Binding a mixed apolar and acidic surface on a DUF3368 protein

A surface that mixes oily side chains with carboxylates poses two problems: apolar groups must be covered closely enough to exclude water, while charged groups must keep their water or find polar partners. The target here, a DUF3368 domain-containing protein from Pseudomonadota, presents such a surface to a helical minibinder of 93 residues. All the structures and binding outcomes that follow are computed predictions, and none has been measured.

Target sequence: MPNTLLISDANILIDMNVAGLLEATFTLEFDFAVPDVLFEEELHDQHPDLPGLGLKILELTATTIEQS

Starting binder sequence: SSKREKKQRKQLKKVVKKAKKLLKKAFDLIDDDGPPDNDDLIDRIIRSLDFLDEILKVIDEESPQEIAISVINALASVARLIIKVRKKLKKNN

Predicted starting complex, target first:
């Protein structure tokens, strides 16, 4: 089973980053990921640094979106 | 449990303990000289600290994948409380 934890609420990442907990969270041996649409719509403009900190961006296709 | 799972549990404990330390610092800031209307926020902080302690008790008993979800949700709740404390301190200063 993959160690991927999909985050569907951008506020989780934003709040943890502002509070000083996000860097510690990314030391965990899990892959924290968001859908590419969520990143582009809610995180990219104000939080472009998140992928550099360890956040994975999942590219969703029409097939992947329909299966979710 | 595997060696990877043991390492994951150790790291999860470390992150939960860090969140607990940050939340305790926030509690000390508003409990000391805060306005009387902080009682709801103080109560939420105390409940969150108790929840973090419950997570620490069960980390070794749950699979790391299952407990990681609970840890992330708890950290998000802690972060929101820390942010609320910081906002109240700015308004009172």
């Amino acid at each position: 089973m993959p160690n991927t934890l999909l985050i569907s609420d951008a506020n989780i990442l934003i709040d943890m980053n502002v509070a000083g907990l996000l860097e510690a969270t990314f030391t965990l041996e899990f892959d924290f990921a968001v859908p590419d649409v969520l990143f582009e719509e809610e995180l990219h403009d104000q939080h472009p640094d998140l992928p550099g900190l360890g956040l994975k961006i999942l590219e969703l296709t029409a097939t992947t979106i329909e299966q979710s | 449990s595997s060696k990877r799972e043991k390492k994951q549990r150790k790291q999860l404990k470390k992150v939960v303990k860090k969140a607990k330390k940050l939340l305790k610092k926030a509690f000390d800031l508003i409990d000391d000289d805060g306005p009387p209307d902080n009682d709801d926020l103080i109560d939420r902080i105390i409940r969150s600290l108790d929840f973090l302690d419950e997570i620490l008790k069960v980390i070794d008993e749950e699979s790391p994948q299952e407990i990681a979800i609970s840890v992330i949700n708890a950290l998000a709740s802690v972060a929101r409380l820390i942010i609320k404390v910081r906002k109240k301190l700015k308004k009172n200063n």

At the outset, the binder's first helix runs past target Leu21, Ala24, Leu28, Glu29 and Phe30. Its third helix crosses target Phe30 and Phe32 and continues along the helical stretch from Ile12 to Ala19. Every edit is in the binder, and each variant is made from, and compared with, the best design so far.

The first variant combines Ile72Lys and Ala76Thr, both in the third helix, and predicted affinity decreases sharply. The new side chains still touch their old partners, target Phe32 and Ile12 respectively, but binder Leu75 shifts from target Met16 to Leu21. Placing an amine and a hydroxyl against apolar groups probably costs hydration that the interface cannot repay.

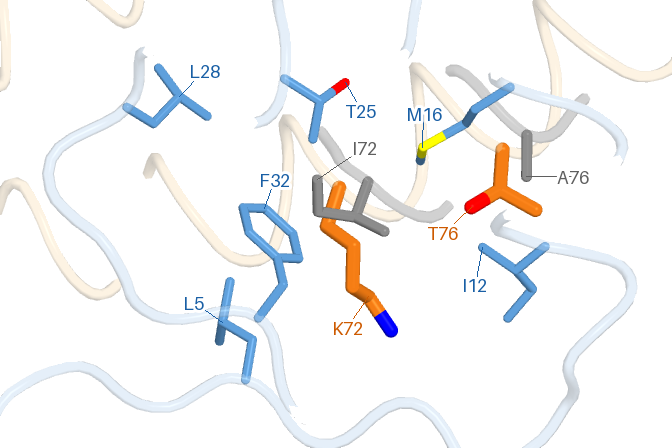
Ile72Lys and Ala76Thr near target Ile12, Met16 and Phe32, with old side chains in gray, new ones in orange and target residues in blue. The close-ups each come from a single predicted structure, whose polar contacts are dashed; the text follows the consensus of the predictions, so the two can differ.

Ile69Phe with Ala79Phe is expected to reduce affinity greatly, and no reliable bound arrangement emerges. In the third helix, Ile69 only grazes target Leu5, whereas Ala79 lies against target Asp15 and Met16. A ring replacing that closely placed methyl group may hold the helices apart, although either edit could be responsible.

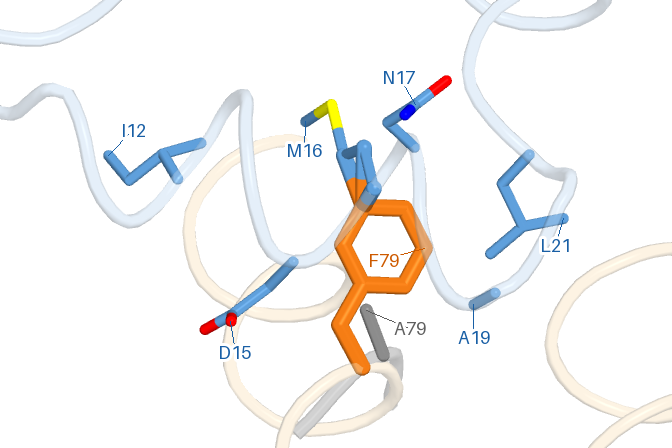
Ala79Phe beside target Asp15, Met16 and Ala19.

With Lys7Arg in the first helix and Val78Ala in the third, predicted affinity increases. Arginine keeps the lysine's salt bridge to target Glu29, and binder Gln11 now also rests against that glutamate. Position 78 gives up only a marginal contact with target Leu21. The guanidinium group, with its several hydrogen-bond donors, may suit the carboxylate better, though its contribution is not isolated. Both edits are carried forward.

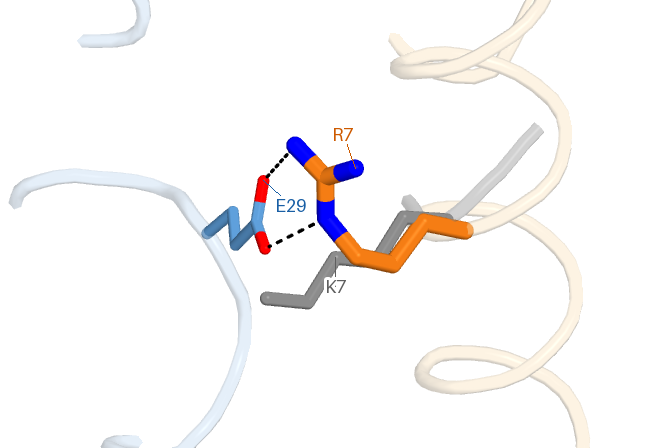
Lys7Arg beside target Glu29.

A variant bearing Arg4Lys, Gln8Lys, Val15Phe and Ile82Ser is expected to be a far weaker binder, with no dependable placement on the target. In the first helix, Arg4 is peripheral, but Gln8 hydrogen-bonds to the backbone of target Glu29 and Val15 fits against target Ala24 and Leu28. In the third, Ile82 covers target Ala19. Crowding at 15 and lost apolar cover at 82 are both plausible causes.

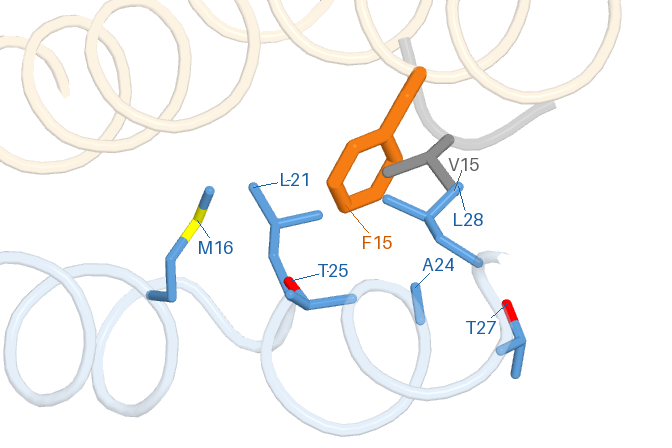
Val15Phe among target Leu21, Ala24 and Leu28.

For Gln11Lys, Ile72Thr, Ala79Leu and Ile83Thr together, the predicted effect is strongly negative, and the complex again cannot be modelled with confidence. The edits replace the glutamine that hydrogen-bonds to target Glu29, shrink the isoleucines that cover target Phe32 and Val18, and enlarge the alanine facing target Asp15 and Met16. The second appearance of bulk at 79 hints at limited room without proving it.

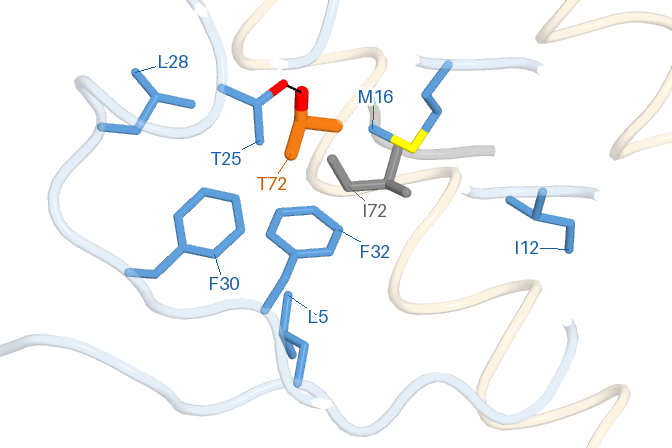
Ile72Thr near target Leu5, Phe30 and Phe32.

Lys18Ser and Ala68Tyr are expected to lower affinity markedly. In the first helix, lysine lies across target Leu21 and Ala24, while serine scarcely reaches Leu21. In the third, tyrosine keeps the alanine's contact with target Phe30 and adds target Leu28. That extra contact does not rescue the variant, perhaps because a rigid ring with a polar tip fits poorly here.

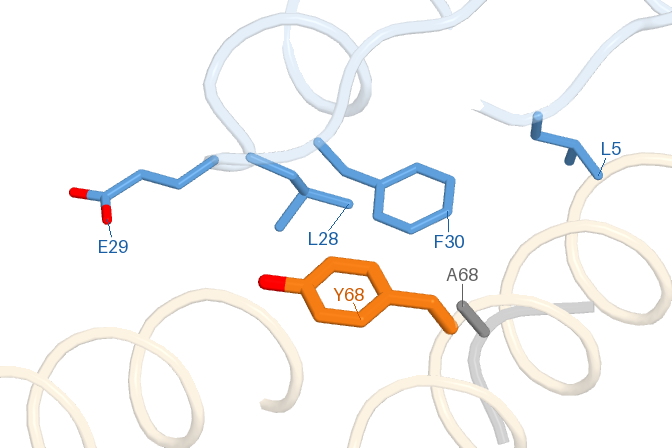
Ala68Tyr near target Leu28 and Phe30.

At the same positions, Lys18Leu and Ala68Leu are expected to enhance affinity. Binder Leu18 retains contact with target Leu21, and binder Leu68 reaches target Leu5 and Phe32 as well as Phe30. Binder Ile69 and Ile72 also settle against target Leu5. Leucine at 68 thus appears to complete an apolar cluster on the target's strands, which tyrosine does not reach. Both edits join the best design so far.

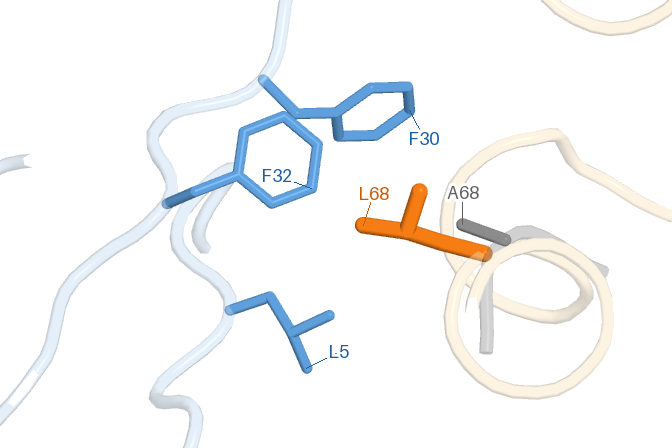
Ala68Leu with target Leu5, Phe30 and Phe32.

Leu12Met with Arg86Gln leaves predicted affinity essentially unchanged. Methionine, in the first helix, keeps the leucine's contact with target Leu28 and adds target Phe30. Glutamine, late in the third helix, loses the arginine's hydrogen bonds to the backbone of target Val18 and Ala19. The changes may offset each other or may both be minor, and neither is kept.

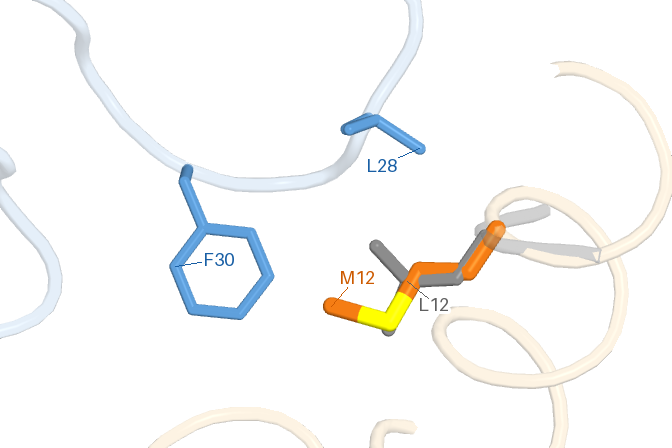
Leu12Met beside target Leu28 and Phe30.

Predicted affinity falls steeply with Arg4Lys and Leu12Gln, and no convincing complex forms in the model. Arg4 merely brushes target Asn3 and Glu29, and lysine preserves its charge. Suspicion therefore falls on position 12, where a polar amide replaces the hydrocarbon covering target Leu28.

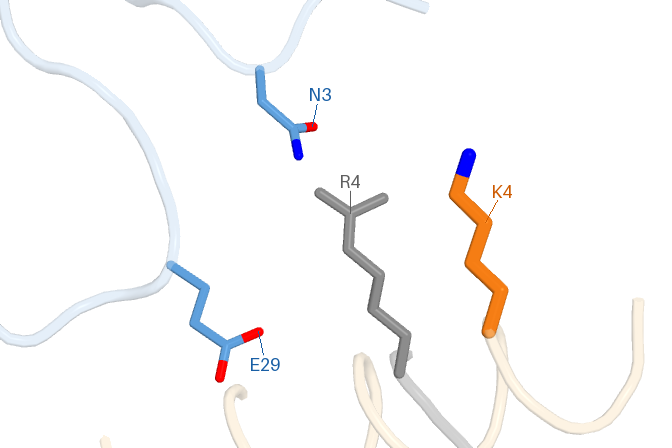
Arg4Lys near target Asn3 and Glu29, with the variant laid onto the earlier design's pose.

Pairing Leu12Gln with Ala19Gln is likewise expected to give a much weaker binder, whose position is uncertain. Binder Ala19, further along the first helix, faces target Leu21, so both edits put amides at apolar contacts. The shared Leu12Gln strengthens the inference that position 12 needs hydrophobic character, although it never appears alone.

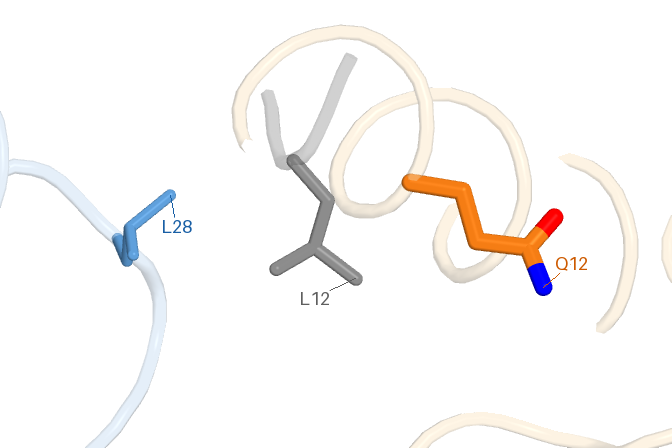
Leu12Gln beside target Leu28.

The predicted effect of Arg7Asp and Ala76Val is large and negative. Aspartate abandons the salt bridge to target Glu29 and brings like charge near it. Binder Arg4 takes over the pairing, but binder Gln11 loses its hold on the glutamate side chain. Valine at 76 touches target Met16 in addition to Ile12. Charge reversal is a natural explanation, yet valine, like the earlier threonine, may also be too bulky there.

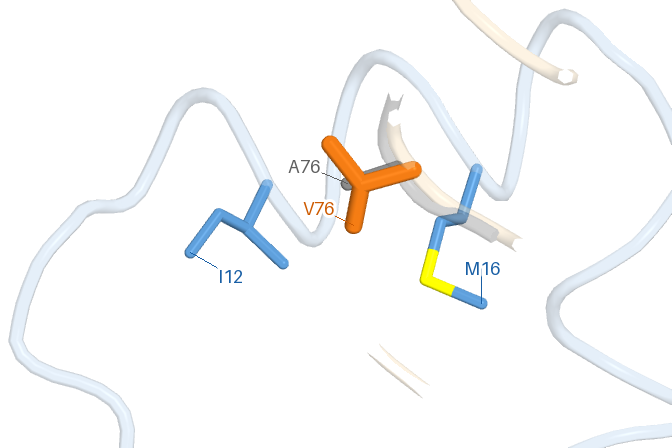
Ala76Val against target Ile12 and Met16.

Leu12Tyr and Ile83Gln are expected to reduce affinity severely, leaving no trustworthy model of the interface. Beforehand, binder Leu12 covers target Leu28, and binder Ile83 spans target Asp15, Val18 and Ala19. Both replacements introduce polar groups where aliphatic side chains sit, and tyrosine adds bulk, so either could disrupt the fit.

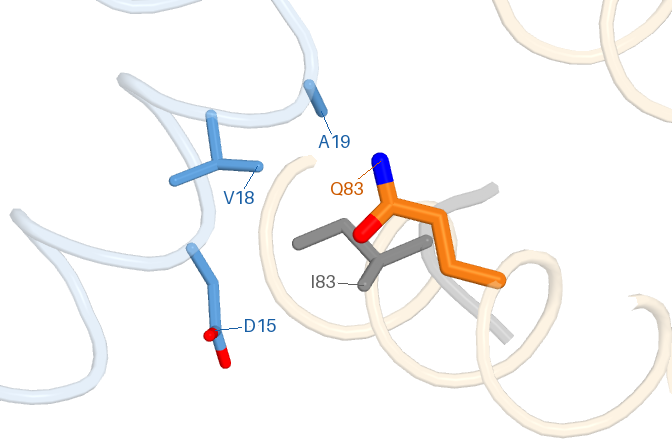
Ile83Gln near target Asp15, Val18 and Ala19, with the variant laid onto the earlier design's pose.

Leu18Gln and Gln65Ile have a roughly neutral predicted effect and are not retained. Glutamine at 18 still lies against target Leu21. Early in the third helix, isoleucine trades a hydrogen bond to target Asn3 for apolar contacts with target Pro2 and Phe30. Both positions seem to accept either kind of chemistry.

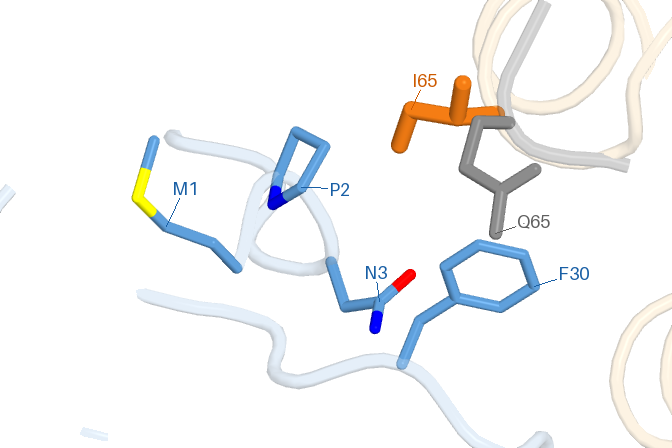
Gln65Ile near target Pro2, Asn3 and Phe30.

With Leu12Ile and Leu18Glu, predicted affinity again holds about level, and the best design so far stands. Both new side chains make only glancing contact, isoleucine with target Leu28 and Phe30, and glutamate with target Leu21. Apolar character may therefore matter more than exact packing at 12. Tolerance of a charge at 18 also points back to tyrosine at 68 as the likelier liability in the earlier serine and tyrosine pair.

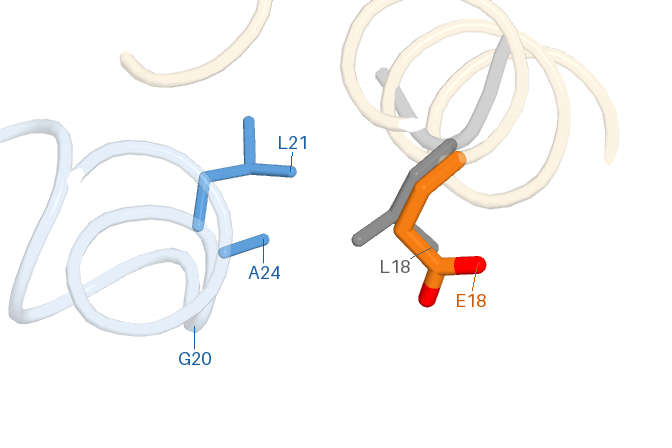
Leu18Glu near target Leu21 and Ala24.

Gln8Phe with Ile72Pro is expected to be a considerably weaker binder. Phenylalanine touches target Met1 and Phe30 but forfeits the hydrogen bond to the backbone of target Glu29, and binder Gln11 loses that residue's side chain too. Proline leaves target Phe32 and only skims target Leu5 and Ile12. Lacking a backbone NH, it may also distort the third helix.

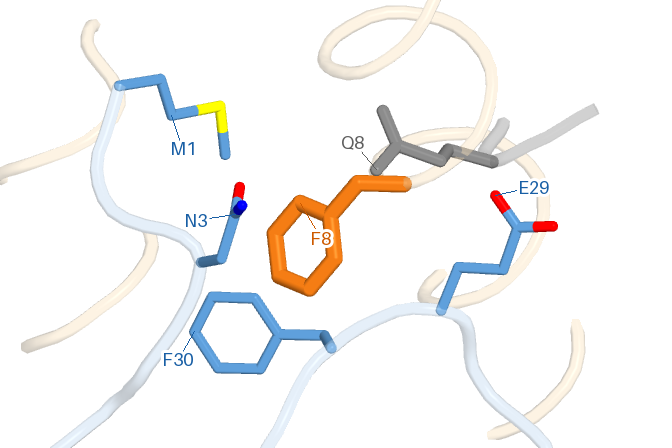
Gln8Phe near target Met1, Glu29 and Phe30.

The combination of Leu22Lys, Ser48His, Gln65Ala and Ile69Pro is expected to enhance affinity, and all four edits are kept. In the first helix, lysine maintains contact with target Leu21 and extends to target Gly20. Position 48, in the second helix, stays clear of the target. Alanine at 65 exchanges the hydrogen bond to target Asn3 for contact with target Pro2, proline at 69 still meets target Leu5, and binder Ala76 gains target Met16. Proline may be easier to accommodate nearer the start of the helix, but these modest contact changes do not clearly explain the gain.

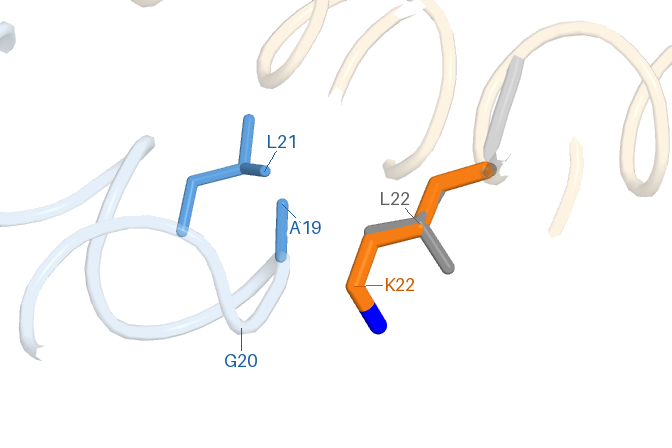
Leu22Lys near target Gly20 and Leu21.

Arg86Gln and Lys88Ile produce no appreciable change in predicted affinity and are not adopted. Glutamine loses the hydrogen bond to the backbone of target Val18, while position 88, also late in the third helix, has no lasting target contact either way. This second neutral result involving Arg86Gln suggests that the bond contributes little.

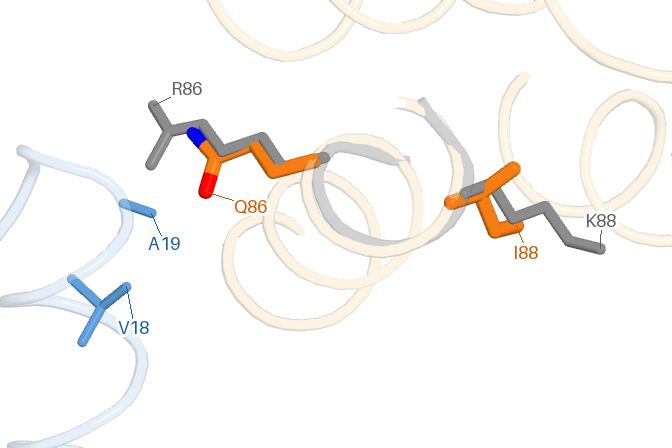
Arg86Gln and Lys88Ile, shown with target Val18 and Ala19.

The best design overall carries Lys7Arg, Lys18Leu, Leu22Lys, Ser48His, Gln65Ala, Ala68Leu, Ile69Pro and Val78Ala. Its interface is modelled with confidence, and it is expected to be a far stronger binder than the starting design.

Final binder sequence: SSKREKRQRKQLKKVVKLAKKKLKKAFDLIDDDGPPDNDDLIDRIIRHLDFLDEILKVIDEESPAEILPSVINALASAARLIIKVRKKLKKNN

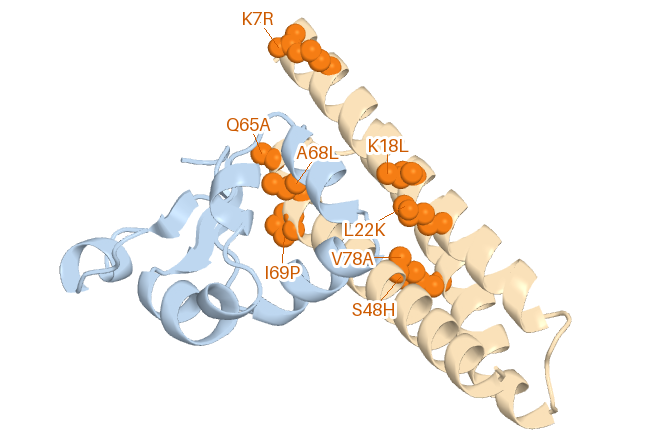
The whole final complex, with the target in pale blue, the binder in pale orange and side chains that differ from the start as orange spheres.

Because the edits come in groups, the preferences of single positions remain inferences. The predictions favor an aliphatic core: binder Leu68 and Ile72 against target Leu5 and Phe32, leucine, methionine or isoleucine at 12 near target Leu28, and compact Val15 alongside. Facing the target helix from Ile12 to Ala19, they favor alanines at binder positions 76 and 79, followed by isoleucines at 82 and 83. Target Glu29 appears best served by a positive charge at binder position 7 and hydrogen-bonding glutamines at 8 and 11, while positions 18, 65 and 86 allow more freedom. The changes to avoid, on these predictions, are polar groups at 12, 72 or 83, bulk at 15, 76 or 79, tyrosine at 68, proline at 72 and an acid at 7.